# Fitting a minibinder to flavin-dependent thymidylate synthase

How does a small helical protein grip a surface that mixes charge, grease and bare backbone? This site on bacterial flavin-dependent thymidylate synthase has all three. Its arginines and lysine offer charged tips on long hydrocarbon stems, while its glycines leave the main chain exposed. A binder must cover the nonpolar parts without stranding polar groups away from water.

The target sequence: MLKVTLLASTPDATAVVATAAHRCVSLDDAEHYLLDTDPLKQAAVVRRAVGMGHTSVLEHASFTFDISGVSRSLSHQLVRFRIASFSQLSQRYVTGPFGYVTPPSIENDNGFHELYIDLMERIEQVYQTGIDKGIPAEDARFVLPNATETALIATVNARELHHWFNLRCCTHAQWEIRDMANKILDLVKKREPVLFEIAGPSCVGGTCPEGARGCGLIPK

The starting 63-residue minibinder: MTRREYMRLQAPEVLEVFAEEVEELGDRVLPAGIEDLRQVLENYIDPDSELARRVREILRKYQ

The predicted pose of the binder on its target:
Amino acid sequence: MLKVTLLASTPDATAVVATAAHRCVSLDDAEHYLLDTDPLKQAAVVRRAVGMGHTSVLEHASFTFDISGVSRSLSHQLVRFRIASFSQLSQRYVTGPFGYVTPPSIENDNGFHELYIDLMERIEQVYQTGIDKGIPAEDARFVLPNATETALIATVNARELHHWFNLRCCTHAQWEIRDMANKILDLVKKREPVLFEIAGPSCVGGTCPEGARGCGLIPK
Amino acid sequence: MTRREYMRLQAPEVLEVFAEEVEELGDRVLPAGIEDLRQVLENYIDPDSELARRVREILRKYQ
Repeated sequence: MLKVTLLASTPDATAVVATAAHRCVSLDDAEHYLLDTDPLKQAAVVRRAVGMGHTSVLEHASFTFDISGVSRSLSHQLVRFRIASFSQLSQRYVTGPFGYVTPPSIENDNGFHELYIDLMERIEQVYQTGIDKGIPAEDARFVLPNATETALIATVNARELHHWFNLRCCTHAQWEIRDMANKILDLVKKREPVLFEIAGPSCVGGTCPEGARGCGLIPK
Repeated sequence: MTRREYMRLQAPEVLEVFAEEVEELGDRVLPAGIEDLRQVLENYIDPDSELARRVREILRKYQ
């Protein structure tokens, strides 16, 4: 099953981002500002920067996740975000069994679900046979499908996470990456509520980018 | 919500804290900080409010 774990984040991230925002408007020493530990003032400074569109200050907060139980199909979408670092389980070096992801649309169709399971089990048998015969893992992996389960570590700054949520928390995003994005959003909102209180899908701005084809969830 | 809507919701607290920072900084505030303070005041705050009156007084020092 898809699982996201927040492994680490910038200590005192709201304070760090507030300091960055303060630096933009003053000749003050950052050390002197950091010694002012009033969290209400720090929150207001961050809210000012975000509200005025000075979102580059969010880049100073970083978050590291373990993401597991996801498909290779998801991993191909995810690694296209260029402002992030990824370390993924390698099919060149790791020999199965890997497991596989079953989409809800397949799970809910009893006839096709049986065909899907039978195929996935047959693929795992063929893969294991190739490994047992001494076929190199980097070649035997050619039988593995888009559904093959994988895992990765991702490190992403808060500004880029806002971008991920804008794109992937929308109901028009593919179900698997949307589920992952919503899990990440929940984790970071708990950890850093000030940094992420405006975060969410693009329709959070009050207009669905899909227009008349929208899901209807945007409040008027 | 949009950044504009967000600023409208947050603007009184944002302006209060920012104005206090500007007063405390005095000569150490950069021109960009003064302009940001003006923009929050002008675009998001009831001009007849006590907060607006106070912030205009602070801004007079940077004319």

All structures and binding changes here are computed, not measured. Each mutant is compared with the baseline, the best design so far.

## R3Y + E13D

What do a tyrosine and a shorter acid do in the binder's first helix?

Prediction: The pair is tolerated, and the baseline stays. Binder Arg3 rests on target Gly51 and Gly53, and tyrosine extends that patch to Val50, Thr55 and Ile198. Binder Glu13 only grazes the target, and aspartate makes no lasting contact. Covering more surface brings no net gain here.

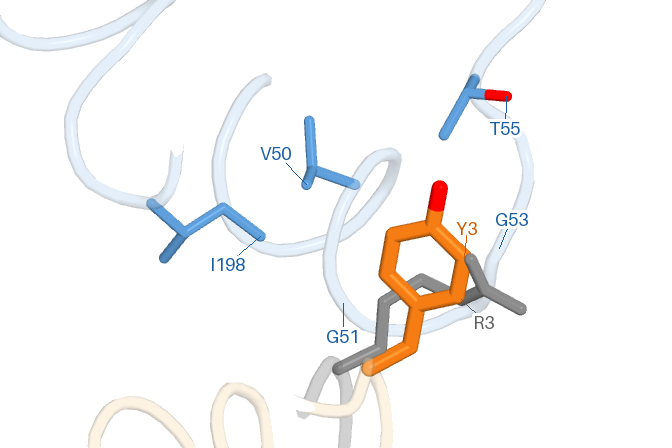
R3Y with target Val50, Gly51, Gly53, Thr55 and Ile198, showing the old side chain in gray, the new in orange and target residues in blue. Each close-up shows one of several predicted models, with close polar atoms joined by dashes; the text goes by what most predictions agree on, which may be fewer bonds.

## R3Q + Y6T

What if two side chains on the first helix shrink?

Prediction: Computed binding goes down, so neither mutation is kept. Binder Tyr6 lies against target Arg47, Val50, Gly51 and Ile198 and hydrogen-bonds to Glu197. Neither Thr6 nor Gln3 holds onto the target, and the binder shifts, losing its Glu21 salt bridge to target Arg48 while its Asp36 gains one. Losing the ring is a plausible cause, though the two mutations cannot be separated.

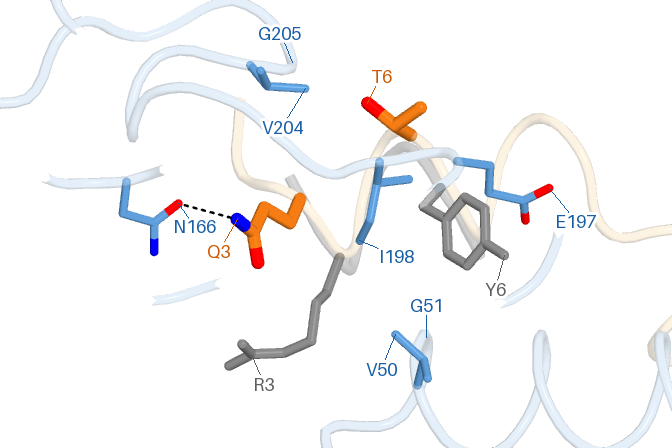
Y6T and R3Q with target residues including Val50, Gly51, Glu197 and Ile198.

## M7H

Can histidine stand in for methionine in the first helix?

Prediction: The swap is harmful and is dropped. Binder Met7 fits against target Arg48, Gly51 and Met52, whereas histidine finds no stable partner. Binder Tyr6 also slips off target Val50. A flexible, nonpolar chain probably follows this surface better than a polar ring.

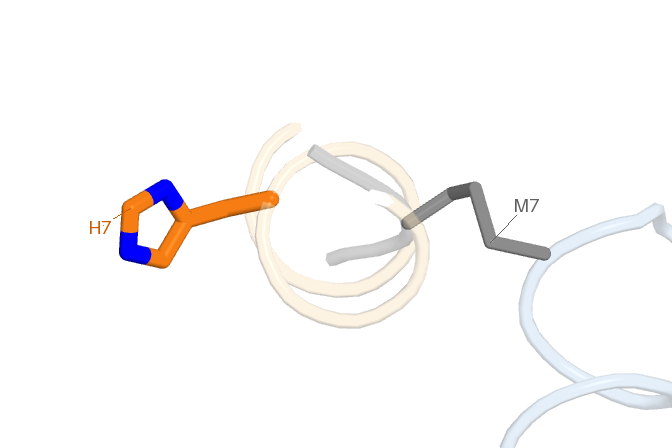
M7H, with the old binder laid onto the new pose and no target residue near enough to draw.

## D36E + Q39E

How do two glutamates fare in the second helix?

Prediction: This mutant is a better predicted binder and becomes the baseline. Binder Asp36 touches only target Met52, but the longer Glu36 also forms a salt bridge with Arg48 and a hydrogen bond to His54. Binder position 39 goes from brushing target Met52 to packing against it. The extra reach at 36 may explain the gain, although it is not tested alone and binder Glu21 gives up its own bridge to target Arg48.

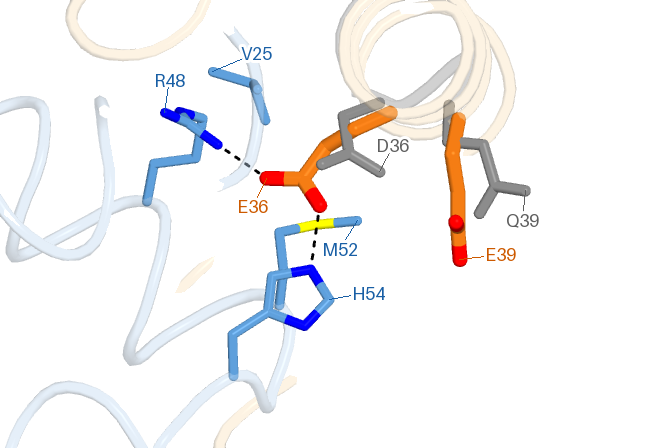
D36E and Q39E with target Val25, Arg48, Met52 and His54.

## A32S

What does a hydroxyl do early in the second helix?

Prediction: It is harmless, but is not adopted. Binder Ala32 scarcely reaches target Cys24, while serine hydrogen-bonds to that residue's backbone. The bond may only repay the cost of taking both partners out of water.

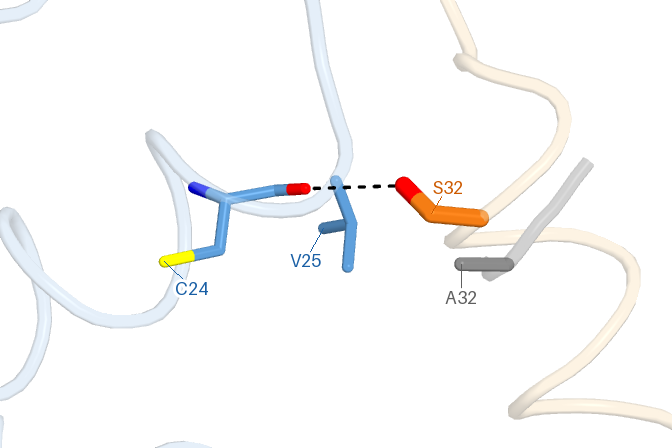
A32S with target Cys24 and Val25.

## V40I

Does one more carbon matter in the second helix?

Prediction: V40I is advantageous and joins the baseline. Binder Val40 contacts target Met52, and isoleucine reaches Arg48 as well. Binder Leu25 also regains contact with target His22. The larger branched side chain likely fills space beside the methionine and the arginine's stem.

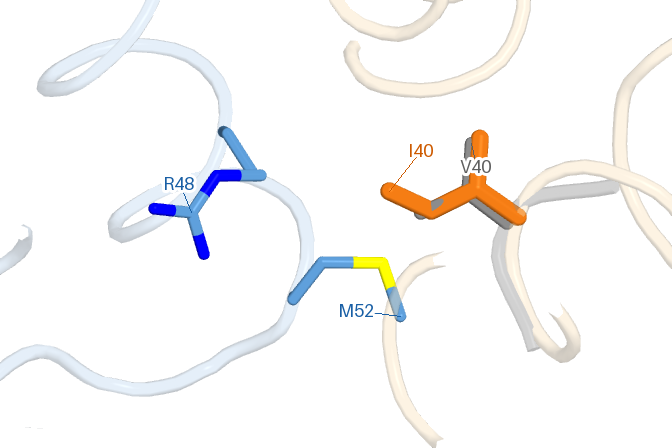
V40I with target Arg48 and Met52.

## A32S with Ile40 in place

How does the serine behave on this baseline?

Prediction: Computed binding is essentially unchanged, and alanine stays. Binder Ser32 again turns a glancing contact with target Cys24 into a hydrogen bond to its backbone, without evident benefit.

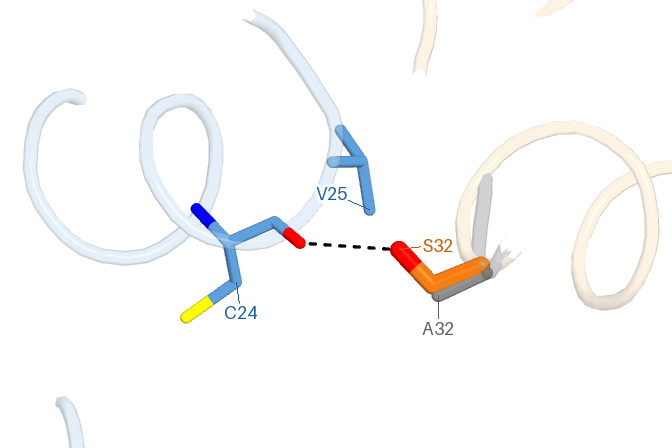
A32S beside target Cys24 and Val25.

## L37M + I40M

What about two methionines in the second helix?

Prediction: They are tolerated, but are not carried forward. Binder Met40 covers target Arg48 and Met52 just as isoleucine does, and neither leucine nor methionine at binder position 37 engages the target consistently. Position 40 seems to accept more than one nonpolar shape.

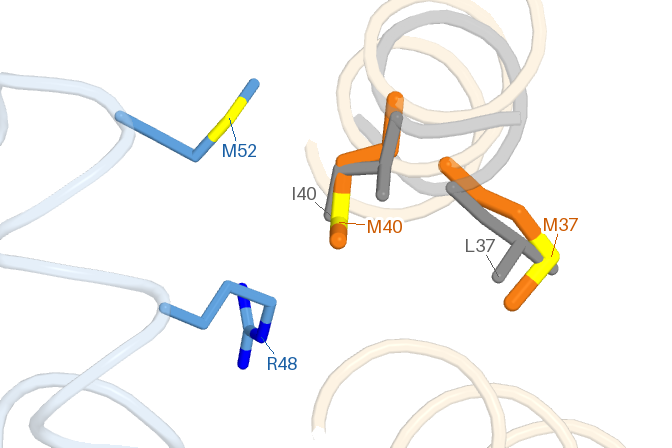
I40M and L37M with target Arg48 and Met52.

## A32S + L37M

What happens when these two mutations meet?

Prediction: Predicted binding is stronger, and both enter the baseline. Binder Ser32 makes its hydrogen bond to the backbone of target Cys24, Met37 stays clear of the target, and binder Leu25 loses touch with target His22 and Ser26. These contacts do not explain the gain, since the serine alone is neutral. Met37 might adjust the binder's internal packing, but it is never tried by itself.

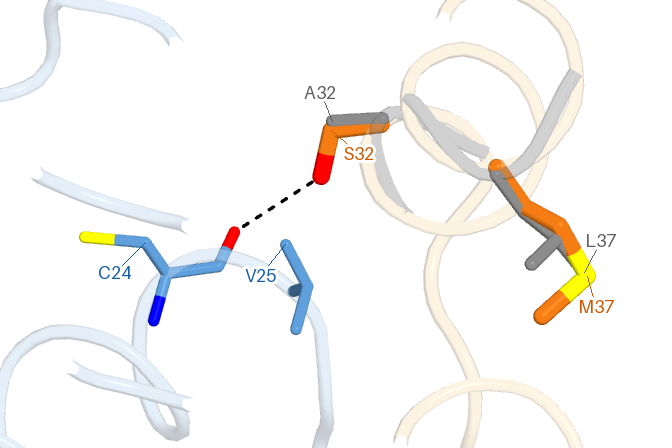
A32S and L37M with target Cys24 and Val25.

## L30M + E36Y

How do a methionine in the loop and a tyrosine in the second helix perform?

Prediction: This is a poorer predicted binder, so it is set aside. Like Leu30, binder Met30 lies along target Val25, Ser26 and Leu27, with a main-chain hydrogen bond to Val25. Binder Tyr36 packs against target Val25, Met52 and His54, but loses glutamate's salt bridge to Arg48 and hydrogen bond to His54. Those polar losses are the likelier cause, though Met30 may contribute.

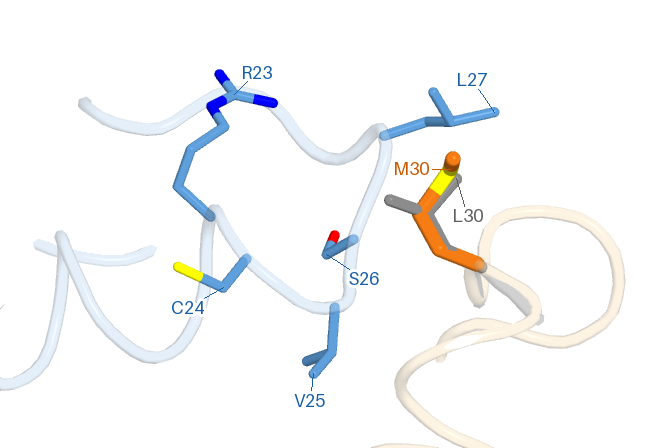
L30M with target Arg23, Cys24, Val25, Ser26 and Leu27.

## V17Y + E39T

What follows from enlarging a first-helix residue and shortening a second-helix one?

Prediction: The combination is damaging, and the baseline holds. Binder Tyr17 meets target Lys41 and Ala44 as valine does, and binder Thr39 keeps glutamate's contact with target Met52. Binder Glu21 even gains a hydrogen bond to target His22, so the contacts leave the decline unexplained.

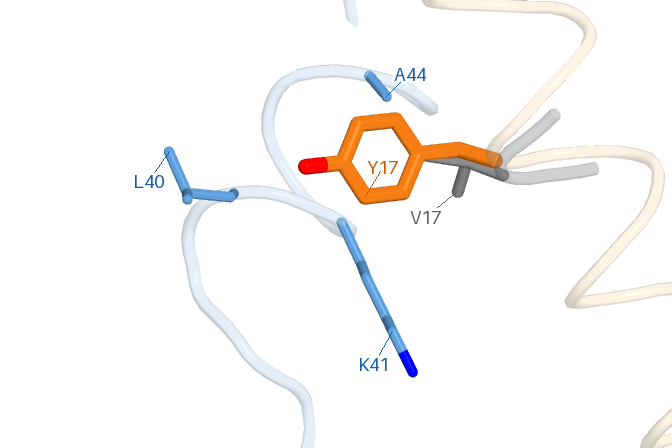
V17Y with target Leu40, Lys41 and Ala44.

## L30I

Can the loop trade leucine for its isomer?

Prediction: Predicted binding is weaker, and leucine stays. Binder Ile30 retains the main-chain hydrogen bond to target Val25 and the packing on Val25, Ser26 and Leu27. With the partners unchanged, the cause is uncertain, but branching closer to the backbone may strain the loop.

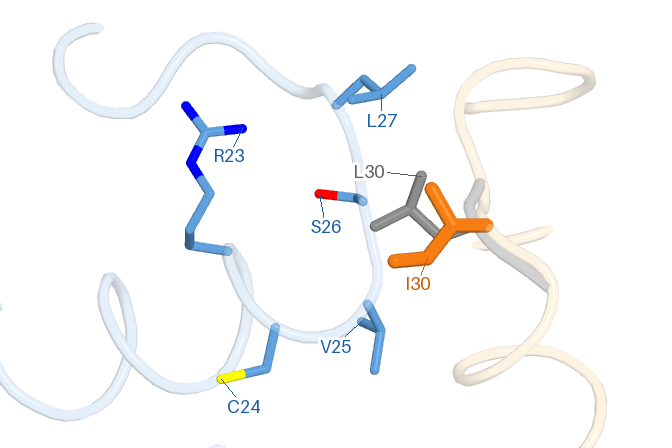
L30I with target Arg23, Cys24, Val25, Ser26 and Leu27.

## Q10E + L30I

What if that isoleucine comes with an acid in the first helix?

Prediction: Computed binding drops sharply, and the mutant is discarded. Binder Gln10 lies against target Arg47 in the baseline, so glutamate looks like a natural partner. Yet no reliable complex emerges, leaving the new contacts unknown. The drop exceeds that of L30I alone, suggesting that Glu10 adds a cost in this setting.

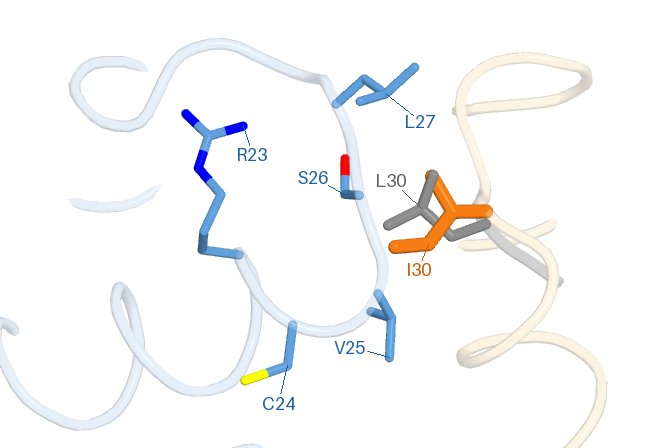
L30I beside the target stretch from Arg23 to Leu27.

## E21K + L30I

And what if it comes with a charge reversal in the first helix?

Prediction: The pair is highly damaging and is not kept. Binder Glu21 only skims target His22, Tyr33, Val45 and Arg48, and the mutant cannot be placed with confidence. Lysine might be repelled by target Arg48, compounding the cost of Ile30.

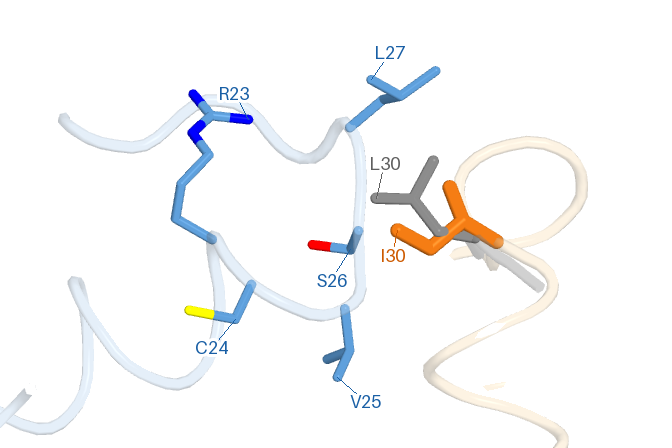
L30I with target Arg23 through Leu27, the mutant laid onto the earlier design's pose.

## F18N + Y44L

What comes of replacing an aromatic residue in each helix?

Prediction: Predicted binding is much weaker, so both rings stay. Binder Phe18 leans on target Arg48, while binder Tyr44 makes only marginal contact with target Met52. The mutant has no dependable binding arrangement. Losing the rings could disturb the interface or the binder's own core, and neither mutation can be singled out.

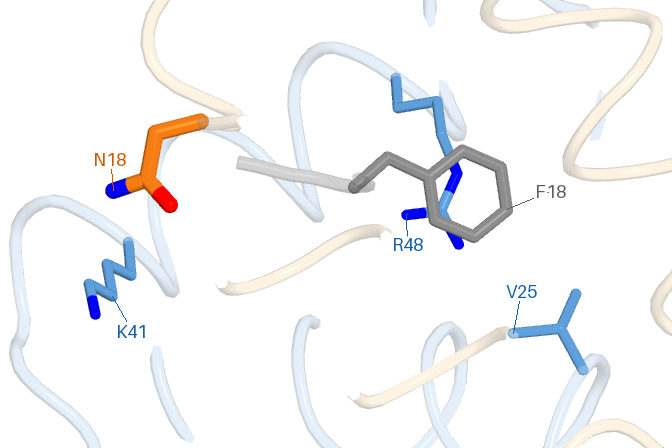
F18N with target Val25, Lys41 and Arg48, the mutant laid onto the earlier design's pose.

## The resulting design

The best design carries A32S + D36E + L37M + Q39E + V40I. It is a far better predicted binder than the start, with a confidently modelled interface.

Its sequence: MTRREYMRLQAPEVLEVFAEEVEELGDRVLPSGIEEMREILENYIDPDSELARRVREILRKYQ

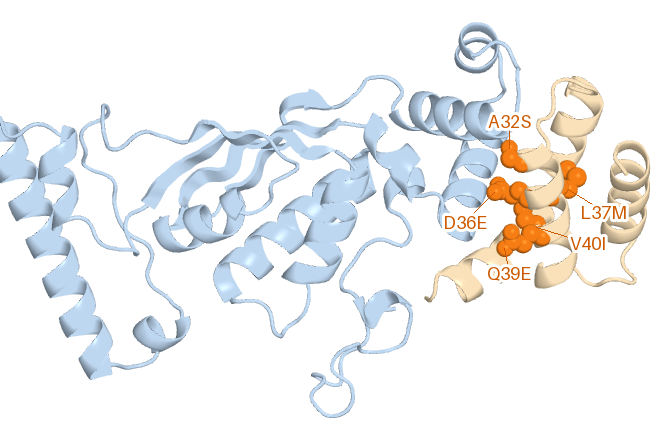
The final complex, with the target in pale blue, the binder in pale orange and side chains that differ from the start as orange spheres.

## What this target wants

The predictions favor a binder that surrounds target Arg48 and Met52. That means a long acid at binder position 36, reaching target Arg48 and His54, and a nonpolar side chain larger than valine at 40. Glu39 is favored alongside Glu36, and Ser32 alongside Met37.

On the binder's first helix, they favor keeping aromatic Tyr6 by target Val50 and Glu197, flexible Met7 over target Gly51 and Met52, and Phe18 against target Arg48. In the binder's loop, they prefer Leu30 along target Val25 to Leu27, with its backbone hydrogen bond intact.

They argue against histidine at binder position 7 and isoleucine at 30. Less certainly, because these mutations come in pairs, they disfavor shrinking Tyr6, enlarging Val17, removing the rings at 18 and 44, or introducing Glu10, Lys21, Tyr36 or Thr39. An added contact alone is no assurance of stronger predicted binding.